User: The target is a rhodanese-like domain-containing protein from Candidatus Woesearchaeota archaeon: MKFITAEELAKSGKNDVLMLDIRDDGKFSASTVPGSINIDVYSDIKQGNYEKVRQKLSVLPKAKEIITICNAGITAQPASLILESMGYRTKVLEDGMIGWNELSLQFRQKDVS
The starting binder is a nanobody, numbered straight along its chain: QVQLVESGGGLVQAGGSLRLSCAASGRTDGFLMIGWFRQAPGKERDIVAAILVGVEFTYYADSVKGRFTISRDNAKNTVYLQMNSLKPEDTAVYYCNAIGDDESSDDLVESWGQGTQVTVSS

Computed backbone of the complex, before any changes:
Amino acid sequence: MKFITAEELAKSGKNDVLMLDIRDDGKFSASTVPGSINIDVYSDIKQGNYEKVRQKLSVLPKAKEIITICNAGITAQPASLILESMGYRTKVLEDGMIGWNELSLQFRQKDVS
Amino acid sequence: QVQLVESGGGLVQAGGSLRLSCAASGRTDGFLMIGWFRQAPGKERDIVAAILVGVEFTYYADSVKGRFTISRDNAKNTVYLQMNSLKPEDTAVYYCNAIGDDESSDDLVESWGQGTQVTVSS
């Protein structure tokens, strides 16, 4: 399990990665990393329902590296280990959406007049 | 609240072995993931090995596969890292890490130990 920063992700070629937002639908719909898909396993992880997590995530393609995204980059860590137990290659978005939004804030500060 | 205390670090010659211990105290019944990270001088903290509680899954970084073994003693709330065939590249501060559910928090909570120094001389 490795980490990727928001800056690194923004600069990377995204052809071979799939960005997975593991948060609930409301949080995903409000703000996410552009191009992400959403599979809500947040409550399942907190409850230790790992079999349900495996079932929900089994639909993901094996050919792509999965970038797991949560709010702060903590809950995404067990999600990535579960995915790796299923044979996926993964990275965790460091600091999650908090880190991503900080990068976006830097961009907005340059544009605001 | 969870407290993590590492021990077992030290100076060892290349090819030698060390066993690190991480004693957990406080609320230890909610752990979802427990593991070891390391940080070498001038480098980012990186995962070494982890146990995903409840599914009997262990993870190892490629650089340590076949040399390091993570294990757990539930009765003592202690996690071990057996490090064999040590190389100078394994020199780092080793940190115990745990992720668990804290009933007072909406998110999972991450806890870190203070770290223990491992130095491997050639």
Nothing here was tested at the bench; the structures and every effect on binding are a model's predictions. The first variant makes two swaps in the binder, leucine 32 to histidine in CDR1 and phenylalanine 57 to tyrosine in CDR2. What happens?

Reply: In the starting design, Leu32 lies against the target's Ile45 and Lys46, and its backbone hydrogen-bonds to Tyr50. Phe57 rests on the target's Leu81 and Ser85. With both swaps, the modelled interface improves, so His32 and Tyr57 enter the baseline. His32 keeps the Lys46 and Tyr50 contacts, and its side chain now hydrogen-bonds to the backbone of Ile45. Tyr57 touches only Ser85. The new polar contact from histidine may help, but the swaps came together and can't be credited separately.

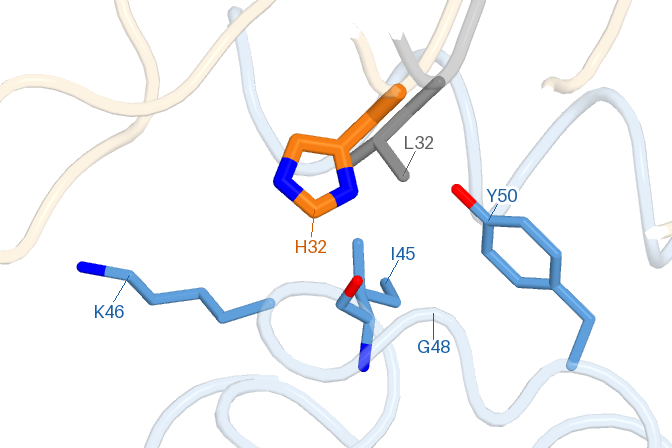
Leucine 32 to histidine in the binder, old side chain gray and new one orange, with the target's Ile45, Lys46, Gly48 and Tyr50 in blue. Only one of the repeated predictions is pictured each time, with dashes for its possible hydrogen bonds; some don't hold up in repeat predictions, and the text doesn't count them.

User: Next come valine 55 to isoleucine and tyrosine 57 to proline, both in CDR2, with leucine 108 to threonine in CDR3.

Reply: In the baseline, Val55 sits against the target's Tyr50, Tyr57 against Ser85, and Leu108 against Lys46 and Thr75. This variant is a far poorer predicted binder, and the baseline stays put. Ile55 and Pro57 have no lasting contact with the target, while Thr108 swaps leucine's greasy contact for a hydrogen bond to Thr75. Lost contact surface is a plausible reason, though the model can't say which swap costs most.

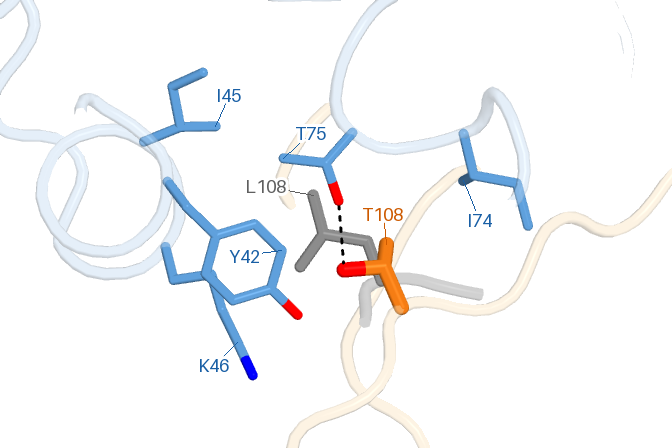
Leucine 108 to threonine in the binder, with the target's Tyr42, Ile45, Lys46, Ile74 and Thr75.

User: What about tyrosine 57 to valine together with isoleucine 99 to tryptophan in CDR3?

Reply: Tyr57 touches the target's Ser85, and Ile99 nestles against Ile74 and Gln77. The modelled interaction gets much weaker. The model no longer settles on a trustworthy arrangement, so there are no new contacts to interpret. Tryptophan is much larger than isoleucine and may not fit beside Ile74, but valine 57 could share the blame. The baseline is unchanged.

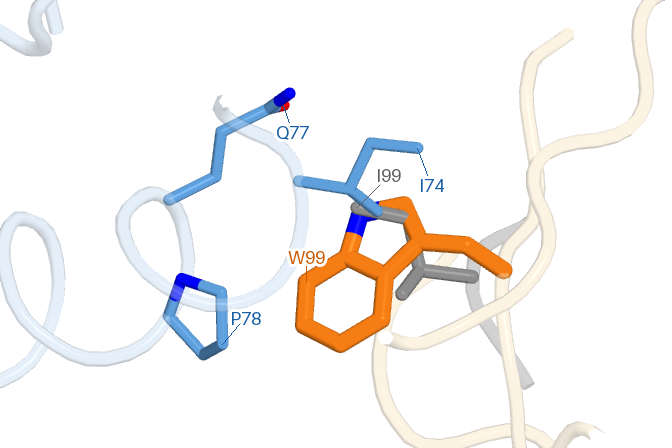
Isoleucine 99 to tryptophan in the binder, with the target's Ile74, Gln77 and Pro78.

User: Then a variant with leucine 52 to arginine and tyrosine 57 to isoleucine in CDR2, plus isoleucine 99 to leucine in CDR3?

Reply: Leu52 is buried against the target's Pro78, Leu81 and Ile82, all of them nonpolar. Tyr57 touches Ser85, and Ile99 touches Ile74 and Gln77. The modelled interface deteriorates badly, again without a dependable placement to read contacts from. One likely contributor is arginine's positive charge, which is a poor match for that greasy patch, but three swaps were made at once. None is carried forward.

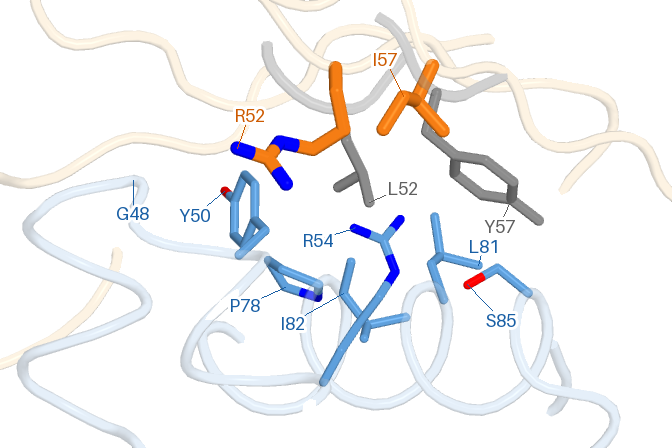
Leucine 52 to arginine and tyrosine 57 to isoleucine, the variant laid onto the earlier design's pose, with the target's Gly48, Tyr50, Arg54, Pro78, Leu81, Ile82 and Ser85.

User: Now tyrosine 59 to phenylalanine, just past the CDR2 tip, and aspartate 107 to tryptophan in CDR3.

Reply: Tyr59 lies against the target's Met1 and Leu81, and its side chain hydrogen-bonds to the backbone of Met1. Asp107 hydrogen-bonds to Tyr42 and Asn71. The pair makes a poorer predicted binder, so the baseline keeps both original residues. Phe59 still covers Met1 and Leu81 and reaches Glu84, but without a hydroxyl it can't make the Met1 hydrogen bond. Trp107 touches only Asn71. Lost polar contacts at both positions probably matter, in unknown shares.

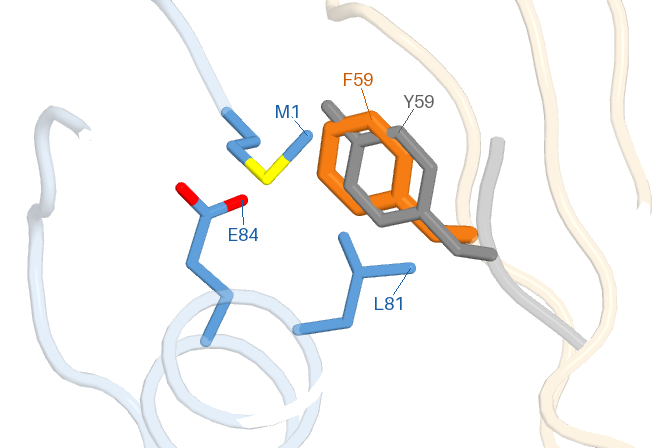
Tyrosine 59 to phenylalanine in the binder, with the target's Met1, Leu81 and Glu84.

User: The next variant has isoleucine 99 to methionine and aspartate 107 to alanine, both in CDR3.

Reply: Ile99 fills the space by the target's Ile74 and Gln77, and Asp107 hydrogen-bonds to Tyr42 and Asn71. Predicted binding drops sharply, and the model can't place this variant reliably. Alanine certainly can't replace aspartate's side-chain hydrogen bonds, which may explain part of the drop. How much methionine adds is unclear from this variant alone. The baseline stands.

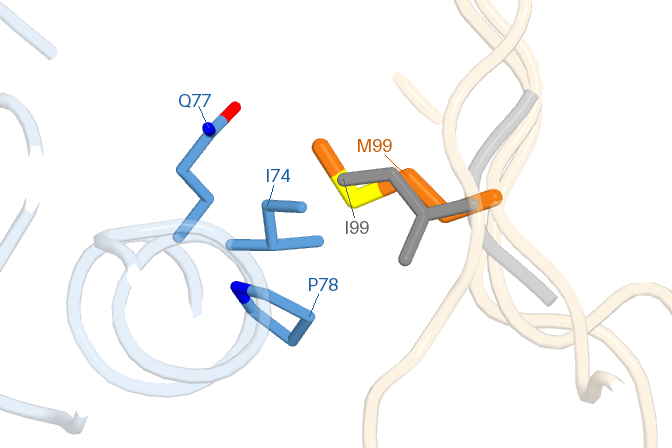
Isoleucine 99 to methionine in the binder, with the target's Ile74, Gln77 and Pro78.

User: And isoleucine 99 to leucine with aspartate 101 to tyrosine, again in CDR3?

Reply: Ile99 has the same neighbours as before, and Asp101 only grazes the target's Lys46. The modelled interaction gets weaker, and neither swap is kept. That isn't obvious from the contacts: Leu99 still meets Ile74 and Gln77 and adds Pro78, while Tyr101 lies along Lys46. Elsewhere, Asp107 loses its hydrogen bond to Asn71 and Met33 its contact with Pro78, but whether those small losses account for the result is uncertain.

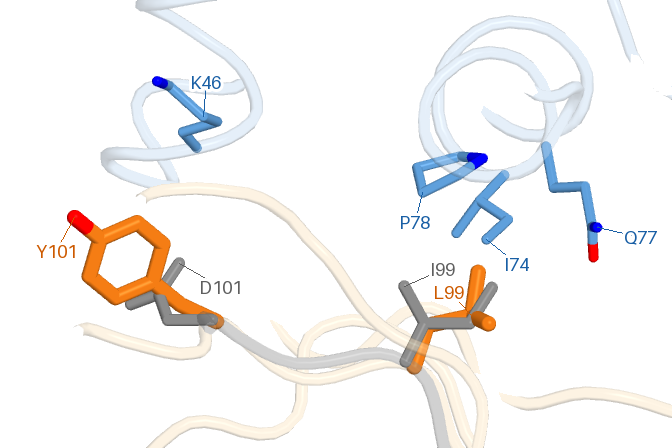
Isoleucine 99 to leucine and aspartate 101 to tyrosine in the binder, with the target's Lys46, Ile74, Gln77 and Pro78.

User: Try histidine 32 to tyrosine in CDR1, with tyrosine 57 to leucine and tyrosine 59 to threonine.

Reply: His32 touches the target's Lys46 and hydrogen-bonds to the backbone of Ile45, Tyr57 meets Ser85, and Tyr59 holds Met1 and Leu81. The prediction hardly moves, so the baseline is retained. Tyr32 still touches Lys46 and hydrogen-bonds to its backbone. Leu57 covers Leu81 as well as Ser85. Thr59, which also has a hydroxyl, keeps the hydrogen bond to Met1's backbone. Similar contacts fit a similar result, though small gains and losses could be cancelling out.

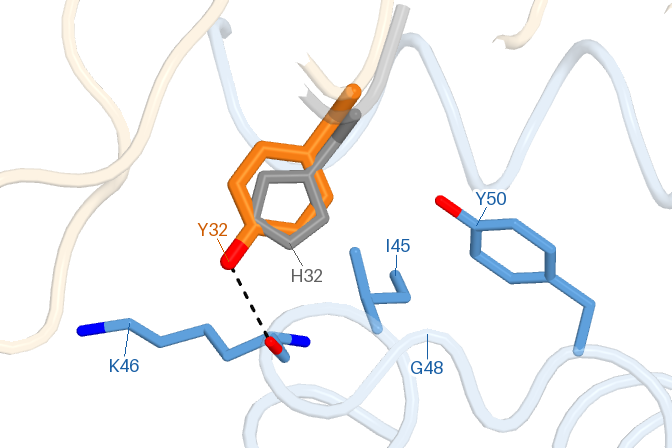
Histidine 32 to tyrosine in the binder, with the target's Ile45, Lys46, Gly48 and Tyr50.

User: A single swap now: methionine 33 to glutamine in CDR1.

Reply: Met33 lies against the target's Gln77, Pro78 and Leu81. With glutamine there, the variant is a better predicted binder, and Gln33 joins the baseline. Curiously, Gln33 is listed against Leu81 only, while the binder's framework Phe37 gains contact with Phe3. The contacts don't really explain the gain. A polar side chain may simply suit the neighbourhood of the target's polar Gln77, but that is a guess.

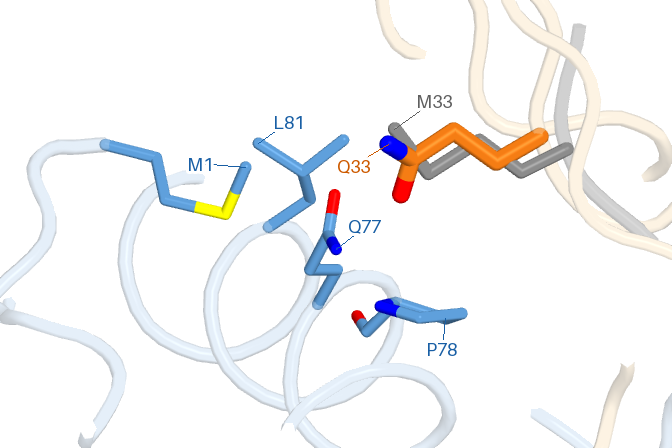
Methionine 33 to glutamine in the binder, with the target's Met1, Gln77, Pro78 and Leu81.

User: On that baseline, what do aspartate 107 to alanine and glutamate 110 to glutamine do in CDR3?

Reply: Asp107 hydrogen-bonds to the target's Tyr42 and Asn71. Glu110 rests on Ile74 and hydrogen-bonds to Gln77. The modelled interface deteriorates, and the baseline is kept. Gln110 reproduces both of glutamate's contacts, whereas Ala107 has only a faint touch on Tyr42 and Lys46. That makes the loss of aspartate's polar side chain the likelier cause, though this pair doesn't prove it.

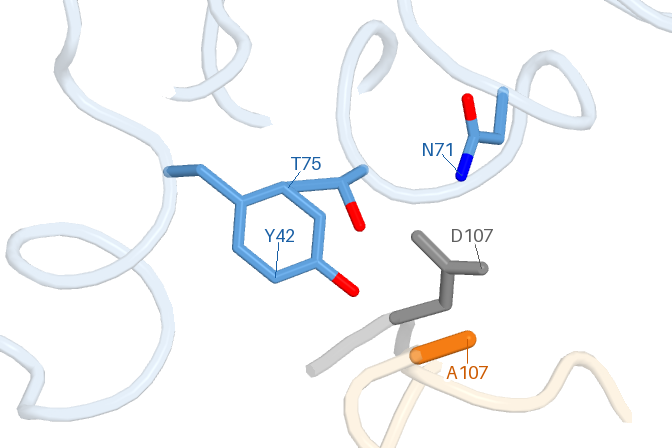
Aspartate 107 to alanine in the binder, with the target's Tyr42, Asn71 and Thr75.

User: How about glycine 54 to lysine, at the tip of CDR2?

Reply: Gly54 has no steady contact with the target. The predicted binding is essentially level with the baseline, which therefore stays as it is. Lys54 does reach the target's Gly48, but a long, flexible side chain at the edge may gain little from one light contact.

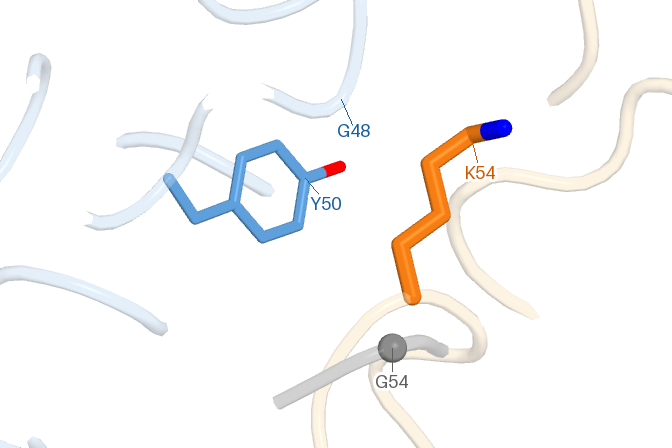
Glycine 54 to lysine in the binder, with the target's Gly48 and Tyr50.

User: And threonine 58 to proline, also in CDR2?

Reply: Thr58 doesn't touch the target, and neither does its replacement. Even so, this is a poorer predicted binder, and threonine stays. The change shows up next door, where Tyr57 loses its contacts with the target's Leu81 and Ser85. Proline's rigid ring probably disturbs the local backbone, so the harm would be indirect.

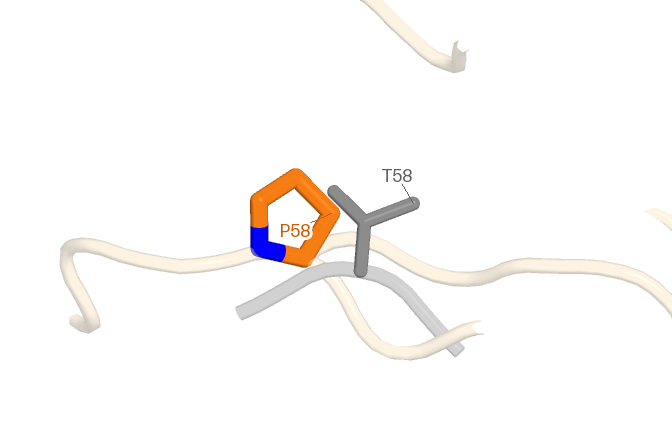
Threonine 58 to proline in the binder, with no target residue close enough to be drawn.

User: What does aspartate 107 to alanine do without any partner?

Reply: Asp107 makes the same hydrogen bonds to the target's Tyr42 and Asn71. Alone, the swap still weakens the modelled interaction, so aspartate remains in the baseline. Ala107 is too small and nonpolar to replace those bonds, which is the likely reason. Nearby, Asp106 also loses its salt bridge with the target's Lys27, and the backbone of Leu108 its hydrogen bond to Thr75.

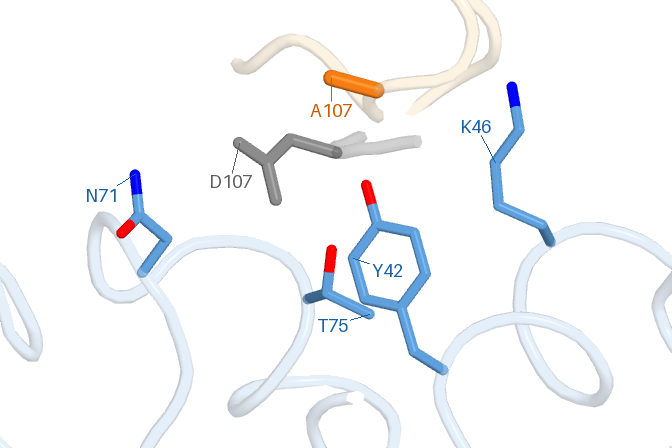
Aspartate 107 to alanine in the binder, with the target's Tyr42, Lys46, Asn71 and Thr75.

User: Next, alanine 50 to isoleucine in CDR2, with isoleucine 99 to alanine and leucine 108 to serine in CDR3.

Reply: Ala50 lightly brushes the target's Leu81, Ile99 meets Ile74, Gln77 and Pro78, and Leu108 lies on Thr75. The modelled interface gets worse, the binder settles in a different pose, and no swap is kept. Ile50 gains Gln77, Pro78 and Leu81, but Ala99 retains only Ile74 and Ser108 finds nothing steady. Trimming two greasy CDR3 side chains may outweigh the gain in CDR2. With the pose shifted, that reading is tentative.

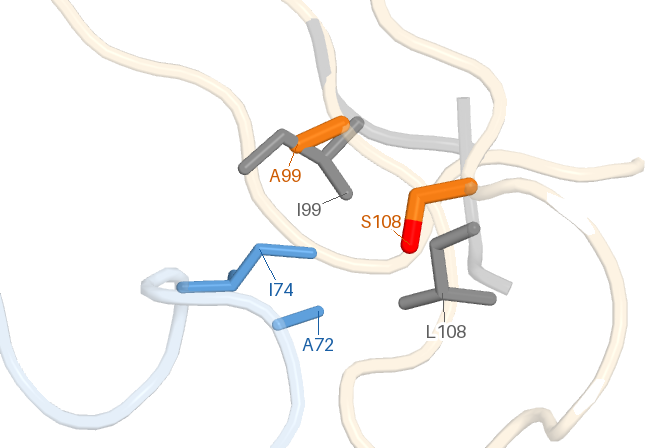
Leucine 108 to serine and isoleucine 99 to alanine, the old binder laid onto the new pose, with the target's Ala72 and Ile74.

User: Now glycine 54 to lysine returns, joined by valine 55 to isoleucine and aspartate 101 to phenylalanine.

Reply: Gly54 has no steady contact, Val55 sits on the target's Tyr50, and Asp101 just grazes Lys46. Together the swaps make a better predicted binder, and all three enter the baseline. Lys54 now reaches Gly48 and Tyr50, Ile55 keeps Tyr50, and Phe101 lies along Lys46, which also forms a salt bridge with the binder's Asp106. Lysine 54 alone made little difference earlier, so the gain probably depends on the other swaps or on the combination.

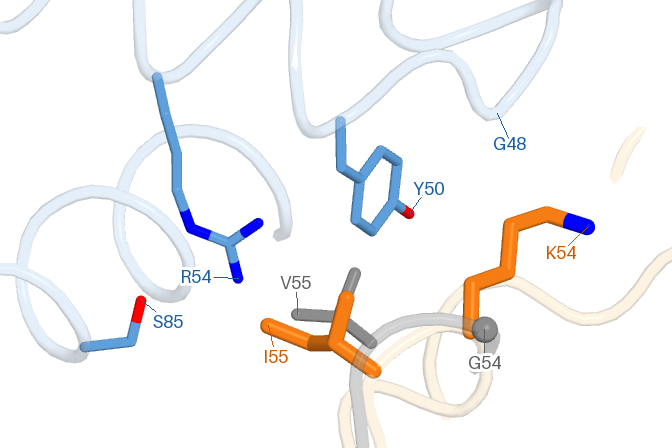
Valine 55 to isoleucine and glycine 54 to lysine in the binder, with the target's Gly48, Tyr50, Arg54 and Ser85.

User: With those in place, what does glutamate 110 to glutamine do by itself?

Reply: Glu110 touches the target's Ile74 and hydrogen-bonds to Gln77. The swap leaves predicted binding about where it was, and glutamate stays. Gln110 makes the same contacts, which suggests that the negative charge matters little here.

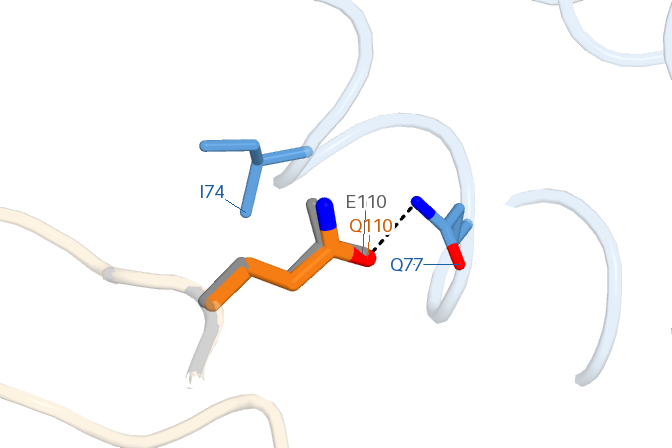
Glutamate 110 to glutamine in the binder, with the target's Ile74 and Gln77.

User: And if glycine 100 to phenylalanine and aspartate 107 to alanine are added to that swap?

Reply: Gly100 touches nothing on the target, Asp107 hydrogen-bonds to Tyr42, and Glu110 has the contacts just described. This variant also comes out roughly even with the baseline, which doesn't change. Phe100 finds no steady contact, Ala107 scarcely meets Tyr42 and Lys46, and Gln110 keeps Ile74 but not the Gln77 hydrogen bond. Ile99 gains Pro78, which may offset some of the loss. The contacts don't settle why alanine 107 is tolerated here.

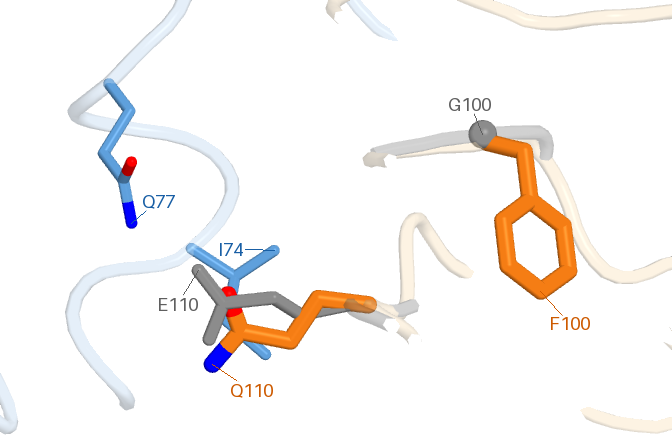
Glutamate 110 to glutamine and glycine 100 to phenylalanine in the binder, with the target's Ile74 and Gln77.

User: What about leucine 52 to lysine in CDR2, with leucine 108 to tyrosine and glutamate 110 to aspartate in CDR3?

Reply: Leu52 is packed among the target's Tyr50, Pro78, Leu81 and Ile82, Leu108 covers Lys46 and Thr75, and Glu110 holds Ile74 and Gln77. Predicted binding collapses, with no arrangement the model trusts. Placing lysine's charge in a largely nonpolar patch is a likely contributor, but the other swaps can't be cleared. The baseline holds.

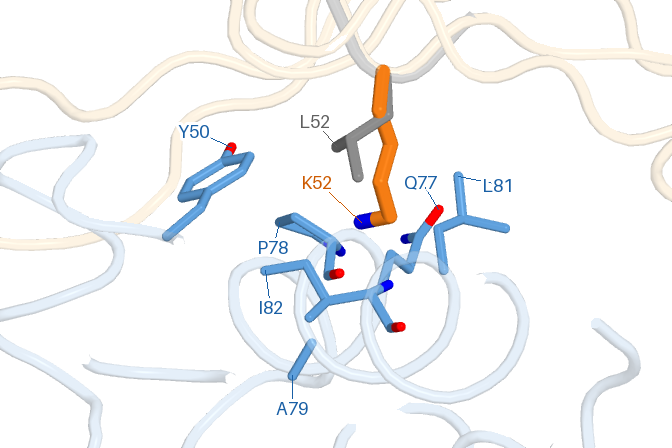
Leucine 52 to lysine, the variant laid onto the earlier design's pose, with the target's Tyr50, Gln77, Pro78, Ala79, Leu81 and Ile82.

User: So which design finishes as the best?

Reply: It is the baseline carrying histidine 32, glutamine 33, lysine 54, isoleucine 55, tyrosine 57 and phenylalanine 101, a far better predicted binder than the starting design: QVQLVESGGGLVQAGGSLRLSCAASGRTDGFHQIGWFRQAPGKERDIVAAILVKIEYTYYADSVKGRFTISRDNAKNTVYLQMNSLKPEDTAVYYCNAIGFDESSDDLVESWGQGTQVTVSS

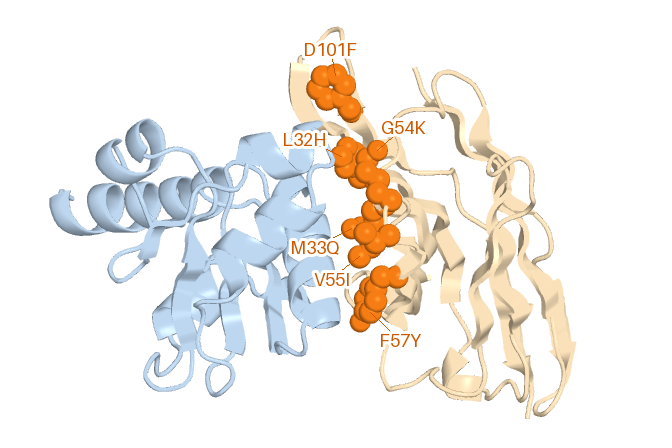
The whole final complex, target pale blue and binder pale orange, with the side chains that differ from the start as orange spheres.

User: What does this target want from a binder?

Reply: The predictions favor a greasy core with polar contacts around it. Leu52 fills the patch formed by the target's Tyr50, Pro78, Leu81 and Ile82, and both variants that put a positive charge there failed badly, though always with other swaps. Ile99, against Ile74 and Gln77, is best left alone: tryptophan, methionine, leucine and alanine all appear only in losing combinations. The same caution covers Leu108, where threonine, serine and tyrosine did no better.

Around that core, position 33 favors glutamine, the clearest single gain, and in the final model it hydrogen-bonds to the target's Gln77. Position 32 suits a polar aromatic residue near Lys46, either histidine or tyrosine. Position 59 seems to want a hydroxyl for Met1's backbone, since threonine was tolerated in a set while phenylalanine came with a loss. Phenylalanine 101 beside Lys46 belongs to a winning set, but its own share is unknown.

Asp107 is worth keeping for its hydrogen bond to Tyr42: alanine alone weakened the prediction, although a later combination tolerated it. Position 110 accepts glutamate or glutamine. Avoid proline at 58, and be wary of it at 57, where it appeared only in a failed set.